# Heavy-chain and light-chain edits against ribosomal protein L7Ae

The target is ribosomal protein L7Ae from Lutispora thermophila: MLGMAYKAGQVVTGEDTTRNAIRKNRVKLLIIAEDASDNTKKRFINSSVYYNVPYVICLTKIEMSRSLGQKIRSVAGIIDEGIAKYLMNLVENCV

The starting antibody Fv, heavy chain then light chain, each numbered straight along its own sequence: VH: QVQLVQSGAEVKKPGSSVKVSCKVSGGSISLYPVNWVRQAPGQGLEWMGRILPIIDEINYAQKFQGRVTITADESTSTAYMELSSLRSEDTAVYYCARVDFAARTTIWGQGTMVTVSS VL: DIQMTQSPSSLSASVGDRVTITCQASQDVEDNLNWYQHKPGKAPNLLISDATSLGTGVPSRFSGSGSGTHFTFTISSLQPEDIATYYCQHIDKDGRTTFGQGTKLEIK

Backbone model:
Amino acid sequence: MLGMAYKAGQVVTGEDTTRNAIRKNRVKLLIIAEDASDNTKKRFINSSVYYNVPYVICLTKIEMSRSLGQKIRSVAGIIDEGIAKYLMNLVENCV
Amino acid sequence: QVQLVQSGAEVKKPGSSVKVSCKVSGGSISLYPVNWVRQAPGQGLEWMGRILPIIDEINYAQKFQGRVTITADESTSTAYMELSSLRSEDTAVYYCARVDFAARTTIWGQGTMVTVSS
Amino acid sequence: DIQMTQSPSSLSASVGDRVTITCQASQDVEDNLNWYQHKPGKAPNLLISDATSLGTGVPSRFSGSGSGTHFTFTISSLQPEDIATYYCQHIDKDGRTTFGQGTKLEIK
Repeated sequence: MLGMAYKAGQVVTGEDTTRNAIRKNRVKLLIIAEDASDNTKKRFINSSVYYNVPYVICLTKIEMSRSLGQKIRSVAGIIDEGIAKYLMNLVENCV
Repeated sequence: QVQLVQSGAEVKKPGSSVKVSCKVSGGSISLYPVNWVRQAPGQGLEWMGRILPIIDEINYAQKFQGRVTITADESTSTAYMELSSLRSEDTAVYYCARVDFAARTTIWGQGTMVTVSS
Repeated sequence: DIQMTQSPSSLSASVGDRVTITCQASQDVEDNLNWYQHKPGKAPNLLISDATSLGTGVPSRFSGSGSGTHFTFTISSLQPEDIATYYCQHIDKDGRTTFGQGTKLEIK
């Protein structure tokens, strides 16, 4: 799901890349890993509130890395609004 | 639907403390900031502070630093705001508020009237 | 700290009038400026987010414009139920909130 969207250019990842995408209003949903550091969560949650970007805290860094092709990643930004809405409907199952 | 339900009105004497609760129903308290805002009679809306429970991050407005304590109990899905050393000018309606990204709005509690009188 | 200054502090208008309220930020806030309506006895109600975005279910007579430091809120045709105090709001990158001092709107 994330891996296919990533290869299609519909997902950004990496802290600096994702922060820049949020600032440029490209991100429609932000996914923050459950085991991201408190500093990472603080940074991205505050940015999401500032830029009015929906976010969820879901997946471990390992689960996210597997979905994105083996890089250890703390965040993923969904670019496509349709994919973001679909994923937001699924996050009822995330804690 | 996510709802914020606050504790009932209180009458307090100067010098005492008040603790207002804000229960989040229909959703988790941990993921989103819970803000506290008040309005004294004839005055504007005044931000007091916020808590983000998932990382235990708390920010207070400078005016209230030292008198306000904001906490959260994730097991009961309830946020609290405690204001100490009450004065008559602390008479106000106190609100909690939280973003709702799905509805593209902010959800507010119904407000808690706190009256400080001798 | 960022200060938000609203103009006017109060106004009276007739039903059907166009009403304009302004908000000035003490520094550049990009488009991070929201507009709230606050009626007596009710919780504040978000009308406009990010300077221009109409909230879900908010009547189209409400609109917002501006960016940077100067913002405008407009009611195109005032209705009796629009009696309220209106506030601009900014949330900074650390999650701190600032409200303008408010504009009390009355119907003549």

Every structure and every binding effect described here is a computational prediction; no laboratory measurement was used.

## Light-chain K93F

What happens when K93, in the third light-chain loop (CDR-L3), becomes phenylalanine? The K93F mutant scores far below the starting design, which stays the incumbent. In the incumbent, light-chain K93 lies against target Y50. For the mutant, the model settles on no trustworthy pose, so the fate of that contact is unknown. One plausible reason is the loss of lysine's positive charge, which an aromatic ring cannot replace.

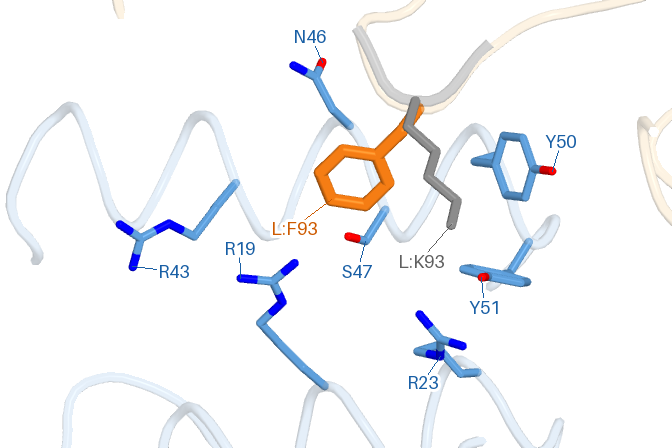
Light-chain K93F laid onto the earlier design's pose, with the old side chain gray, the new one orange and target residues, including N46, Y50 and Y51, blue. In every panel, a dashed line is a polar contact in that particular model; the text goes by what most predictions agree on, which may be fewer bonds.

## Light-chain V29I

Can a side chain grow by a single carbon without consequence? Here light-chain V29, in CDR-L1, becomes isoleucine. Predicted affinity is lower for the V29I mutant, and the incumbent stays. Light-chain V29 makes only slight contact with target Y50, and no reliable pose emerges for the mutant. The added bulk may be unwelcome, though so small a contact does not really explain the drop.

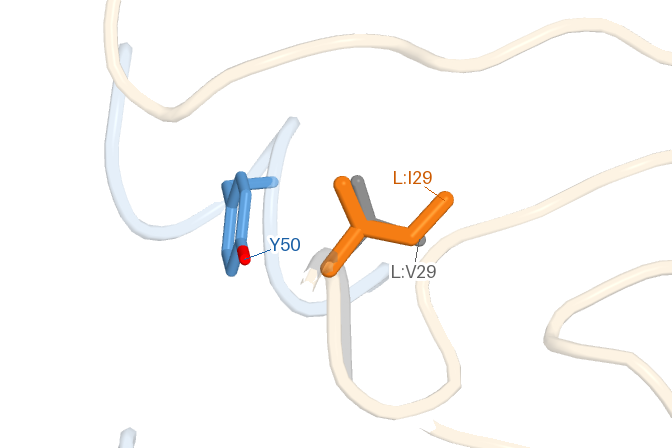
Light-chain V29I laid onto the earlier design's pose, near target Y50.

## Heavy-chain T106V

Does a residue matter if it has no steady contact with the target? Take heavy-chain T106, in CDR-H3, and make it valine. The T106V mutant is predicted to diminish binding greatly, so the incumbent is kept. Its pose cannot be trusted either. The contacts offer no explanation, since there are none to lose; perhaps the hydroxyl that valine lacks does its work inside the antibody.

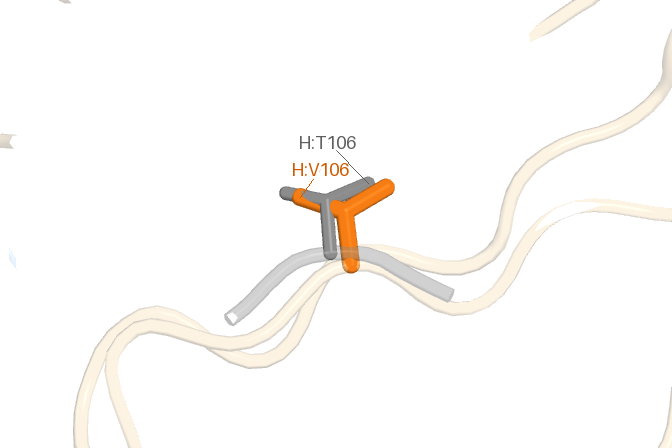
Heavy-chain T106V laid onto the earlier design's pose, with no target residue close enough to be drawn.

## Heavy-chain P33D + heavy-chain F101W + light-chain D92G

What if three edits arrive together: P33D in CDR-H1, F101W in CDR-H3 and D92G in CDR-L3? The triple mutant scores far below the incumbent, which remains in place. Before the edits, heavy-chain F101 rests against target N52, V53, P54 and Y55. Heavy-chain P33 lightly touches target V49 and Y55, and light-chain D92 lightly touches target Y50. Afterwards the model offers no dependable pose. A new charge at heavy-chain position 33, near target V49, may hurt, but the three edits cannot be separated.

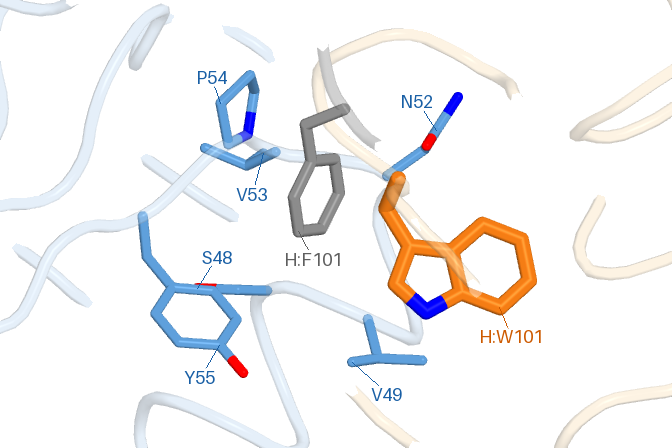
Heavy-chain F101W laid onto the earlier design's pose, with target residues including N52, V53, P54 and Y55.

## Light-chain G95N

Is there room for a side chain where glycine has none? Light-chain G95, in CDR-L3, becomes asparagine. Predicted affinity is much lower, and the incumbent holds. The glycine only brushes target N46, and the G95N mutant has no pose worth reading in detail. Asparagine's extra size is a possible cause; the slight original contact cannot account for so large a fall.

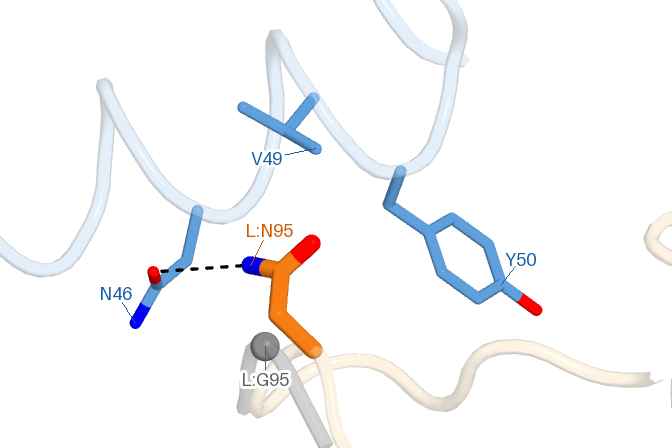
Light-chain G95N, with target residues N46, V49 and Y50.

## Light-chain E30Y

Can tyrosine stand in for glutamate at light-chain position 30, in CDR-L1? The E30Y mutant is predicted to diminish binding by a wide margin, and the incumbent is unchanged. Light-chain E30 hydrogen-bonds to target Y50, whereas the mutant's placement is too uncertain to show any replacement. Tyrosine is polar but lacks glutamate's negative charge, which may be what is missed.

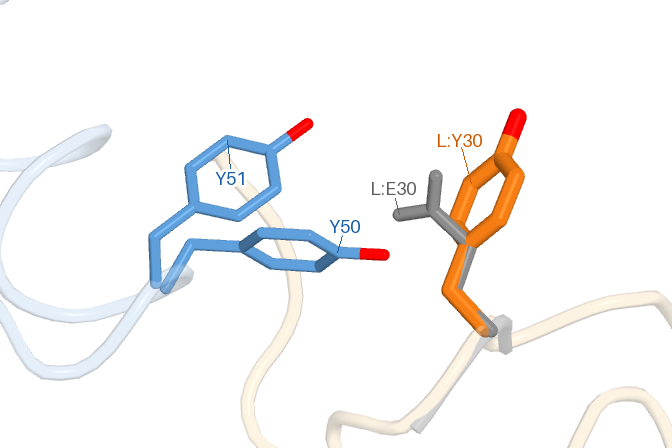
Light-chain E30Y laid onto the earlier design's pose, with target residues Y50 and Y51.

## Heavy-chain Y32E + light-chain D92Y + light-chain D94N

Now Y32E in CDR-H1 joins D92Y and D94N in CDR-L3: how does this combination fare? It scores far below the incumbent, which carries on. In the incumbent, the ring of heavy-chain Y32 sits against target Y55, while light-chain D92 and D94 graze target Y50 and N46. No convincing pose is found for the mutant. Exchanging an aromatic ring for a charged chain beside target Y55 is a likely liability, yet nothing here isolates it from the two light-chain edits.

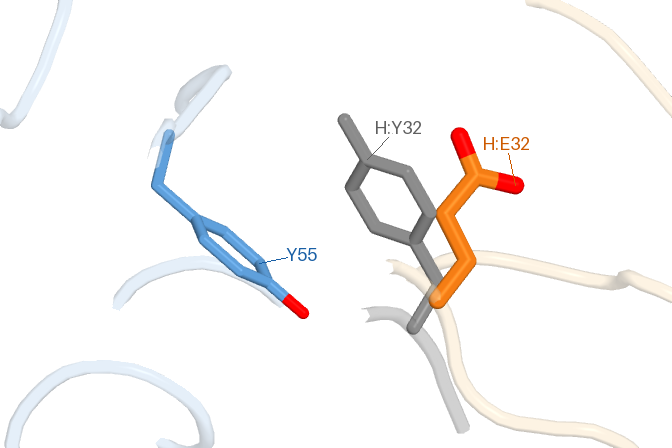
Heavy-chain Y32E laid onto the earlier design's pose, near target Y55.

## Light-chain E30V

And if light-chain E30 becomes valine, a greasy side chain instead of a polar one? Predicted affinity is again much lower, and the incumbent stays. The hydrogen bond from light-chain E30 to target Y50 is one that valine's side chain cannot make, and the E30V mutant has no well-defined pose. As with tyrosine, the negative charge is gone, so its loss remains a reasonable inference.

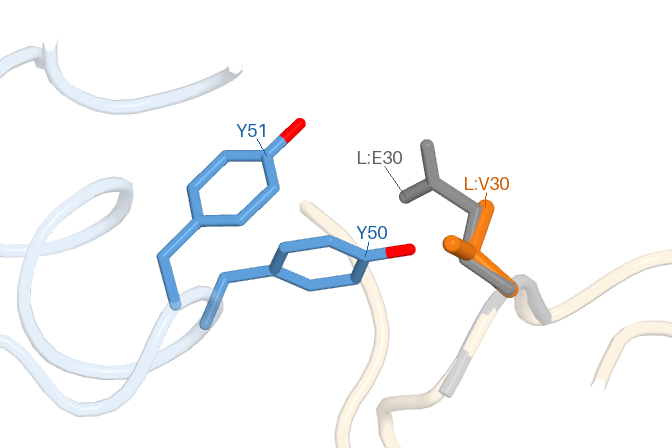
Light-chain E30V laid onto the earlier design's pose, with target residues Y50 and Y51.

## Light-chain I91L

Does it matter which of two equally greasy side chains sits at light-chain position 91, in CDR-L3? The I91L mutant scores above the incumbent and replaces it. Isoleucine and leucine both pack against target V49, so the character of the contact is preserved. Leucine's different branching may fit slightly better, but the listed contacts do not show why the prediction improves.

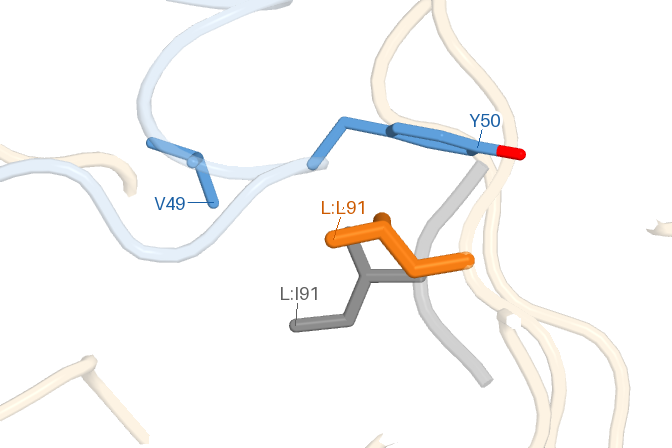
Light-chain I91L, with target residues V49 and Y50.

## Heavy-chain T106V, with light-chain L91 present

With leucine now at light-chain position 91, is heavy-chain T106V any easier to accept? It is not: the mutant scores far below the new incumbent, which is retained. Heavy-chain T106 still has no steady target contact, and the model still cannot place the mutant with confidence. The loss of the threonine hydroxyl remains a possible reason, one the interface itself cannot confirm.

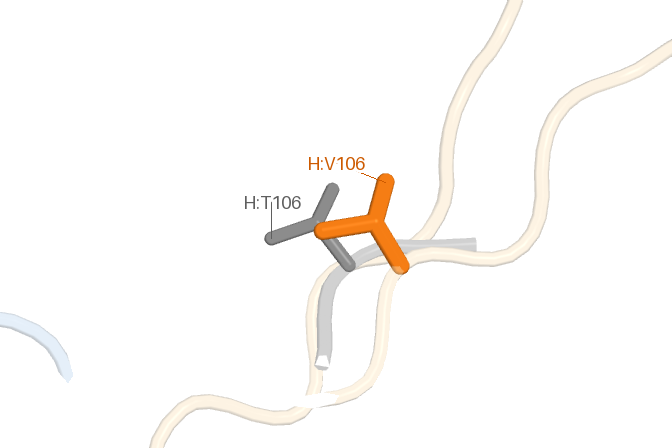
Heavy-chain T106V laid onto the earlier design's pose, with no target residue close enough to be drawn.

## Heavy-chain L31F

What does a larger, aromatic side chain do at heavy-chain position 31, in CDR-H1? The L31F mutant is predicted to diminish binding severely, leaving the incumbent in place. Heavy-chain L31 gives a hydrogen bond from its own backbone to target Y55, and its side chain packs on target I57 and V95. None of this can be traced in the mutant, whose pose is unreliable. Phenylalanine may simply be too big here.

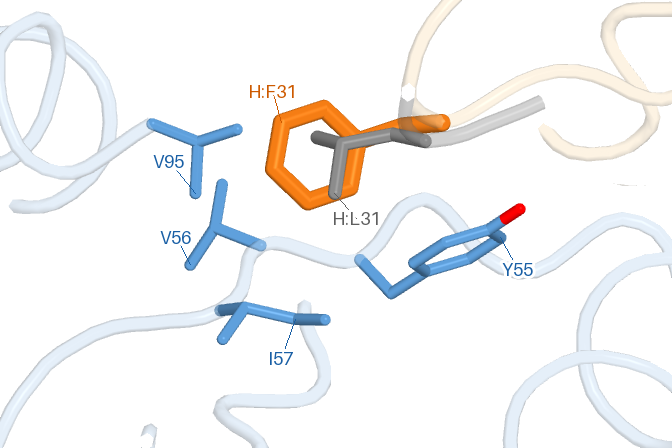
Heavy-chain L31F laid onto the earlier design's pose, with target residues Y55, V56, I57 and V95.

## Light-chain K93Q

Would glutamine, long and polar but uncharged, serve at light-chain position 93? Predicted affinity is far lower for the K93Q mutant, and the incumbent is kept. The lysine's packing on target Y50 has no dependable counterpart in the model. Since glutamine keeps much of the length and polarity, the missing positive charge again looks like a fair explanation.

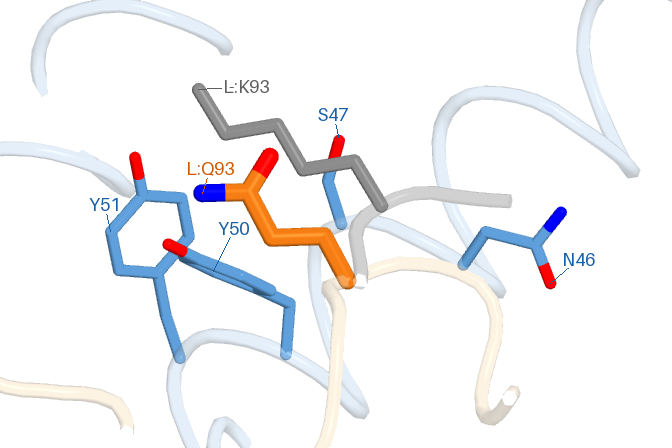
Light-chain K93Q laid onto the earlier design's pose, with target residues N46, S47, Y50 and Y51.

## Light-chain K93S

What about serine at the same light-chain position, small as well as uncharged? The K93S mutant also scores far below the incumbent, which does not change. Serine has little side chain with which to cover target Y50, and once more no pose stands out as credible. Phenylalanine, glutamine and serine differ in size and polarity, but all three lack lysine's charge.

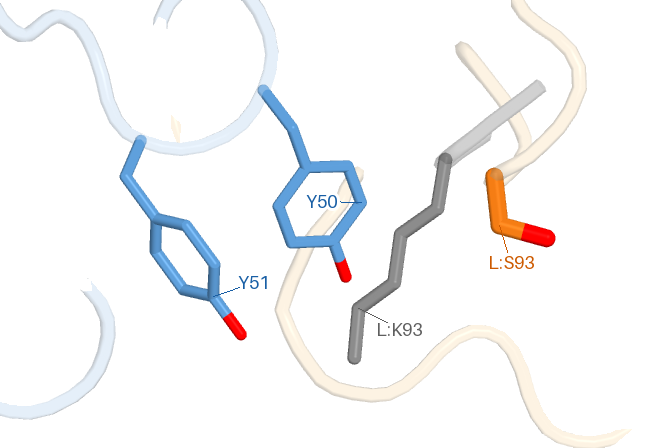
Light-chain K93S laid onto the earlier design's pose, with target residues Y50 and Y51.

## Heavy-chain I55V + heavy-chain R104G + light-chain N32H

Suppose I55V in CDR-H2, R104G in CDR-H3 and N32H in CDR-L1 are made at once; what then? Together they are predicted to boost binding, and this mutant becomes the incumbent. Heavy-chain V55 still packs on target D38, K41 and K42. Heavy-chain R104 gives up a salt bridge with target E81, and glycine puts nothing steady in its place. The side chain of light-chain H32, like that of N32, hydrogen-bonds to the backbone of target Y50 and packs on that residue, but it also reaches target Y51. Elsewhere, light-chain E30 loses its hydrogen bond to target Y50. Histidine's aromatic ring may help beside two tyrosines, though no single edit can claim the gain.

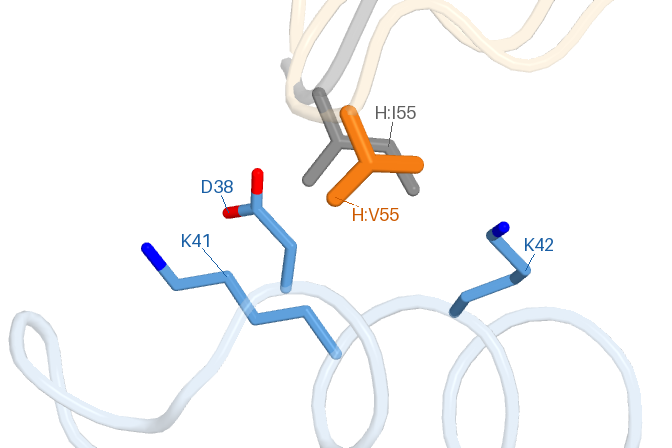
Heavy-chain I55V, with target residues D38, K41 and K42.

## Heavy-chain I54W

Could a much larger greasy side chain cover more of the target from heavy-chain position 54, in CDR-H2? The I54W mutant scores far below the incumbent, which stays. Heavy-chain I54 packs on target I57; with tryptophan, the model yields no firm pose at all. Both residues are largely hydrophobic, so excess size is the likelier problem.

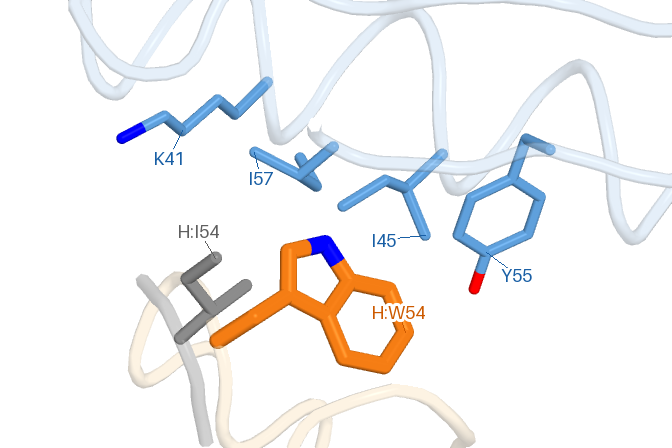
Heavy-chain I54W laid onto the earlier design's pose, with target residues K41, I45, Y55 and I57.

## Heavy-chain V55H + heavy-chain F101V + light-chain L91H

Can new hydrogen bonds pay for lost greasy contacts? This mutant combines V55H, F101V and L91H. Its predicted affinity is far lower, so the incumbent stands. The whole pose shifts. Heavy-chain H55 leaves target D38, K41 and K42 to hydrogen-bond to the backbone of target Y55 and pack on that residue. Heavy-chain V101 keeps only a faint touch on target N52. Light-chain H91 gains hydrogen bonds to the backbone of target V49 and Y50, and packs on Y50 rather than V49. Replacing two hydrophobic residues with polar histidine may contribute, but the edits are not separable.

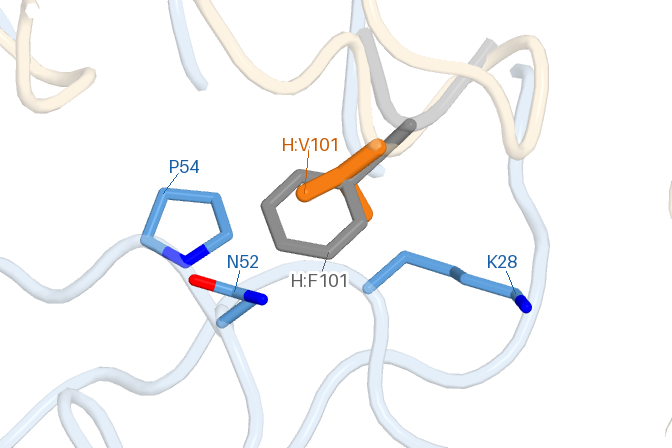
Heavy-chain F101V, with the old binder laid onto the new pose and target residues K28, N52 and P54.

## Heavy-chain L31T

What if heavy-chain position 31 becomes smaller and more polar, as threonine? The L31T mutant scores above the incumbent and takes its place. The hydrogen bond from the heavy-chain backbone to target Y55 survives, as does packing on target I57; the contact with target V95 goes. A more compact side chain may suit this spot, consistent with the poor prediction for phenylalanine.

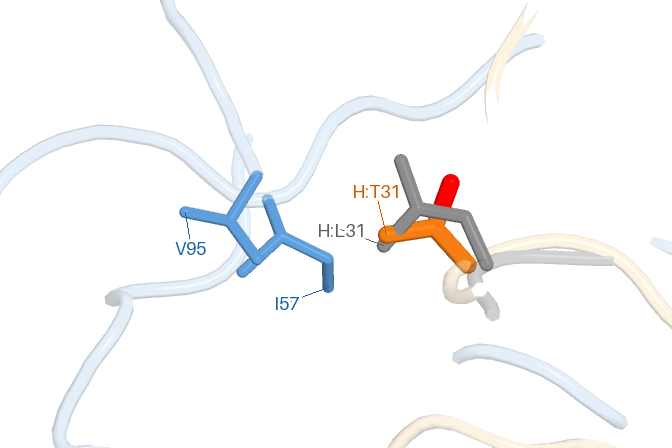
Heavy-chain L31T, with target residues I57 and V95.

## The best design

Which design leads overall? It is this L31T mutant, which also carries I55V and R104G on the heavy chain and N32H and I91L on the light chain. Its predicted affinity is far higher than the starting design's, and its modelled interface is confident.

The final sequence, heavy chain then light chain: VH: QVQLVQSGAEVKKPGSSVKVSCKVSGGSISTYPVNWVRQAPGQGLEWMGRILPIVDEINYAQKFQGRVTITADESTSTAYMELSSLRSEDTAVYYCARVDFAAGTTIWGQGTMVTVSS VL: DIQMTQSPSSLSASVGDRVTITCQASQDVEDHLNWYQHKPGKAPNLLISDATSLGTGVPSRFSGSGSGTHFTFTISSLQPEDIATYYCQHLDKDGRTTFGQGTKLEIK

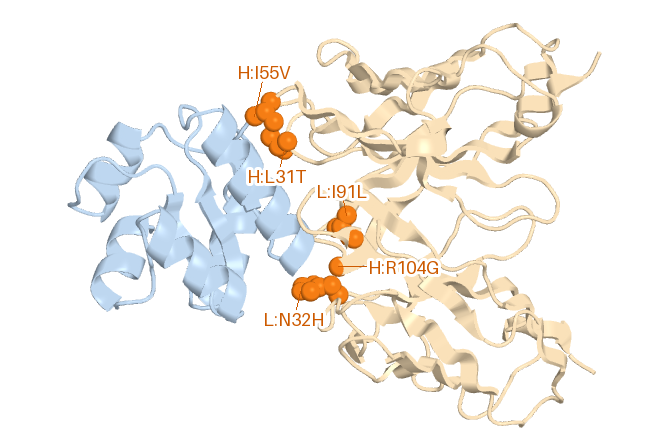
The whole final complex, with the target pale blue, the binder pale orange and the side chains that differ from the start as orange spheres.

## What this target wants from a binder

So what do the predictions favor? On the heavy chain, they favor a compact residue at position 31, where threonine outscores leucine and phenylalanine fares badly, and a modest hydrophobic one at 54, against target I57. Valine at 55 keeps the packing on target D38, K41 and K42. An aromatic ring at 32 against target Y55, and phenylalanine at 101 over target N52 to Y55, look valuable, but their replacements were tried only in combinations. Heavy-chain R50, L52 and E57 meet target N46, I45 and K42; they were never varied, so their worth is untested.

On the light chain, the predictions favor lysine at 93, leucine at 91 against target V49, and an aromatic, hydrogen-bonding histidine at 32 beside target Y50 and Y51, the last with doubt because it came with other edits. Glutamate at 30 is best kept, although its hydrogen bond to target Y50 is absent from the best design, so that bond alone cannot be the reason.

What is best avoided? Oversized side chains at heavy-chain 31 and 54, any uncharged substitute tried at light-chain 93, and casual changes at heavy-chain T106 or light-chain V29 and G95, where little or no target contact warns of the predicted loss.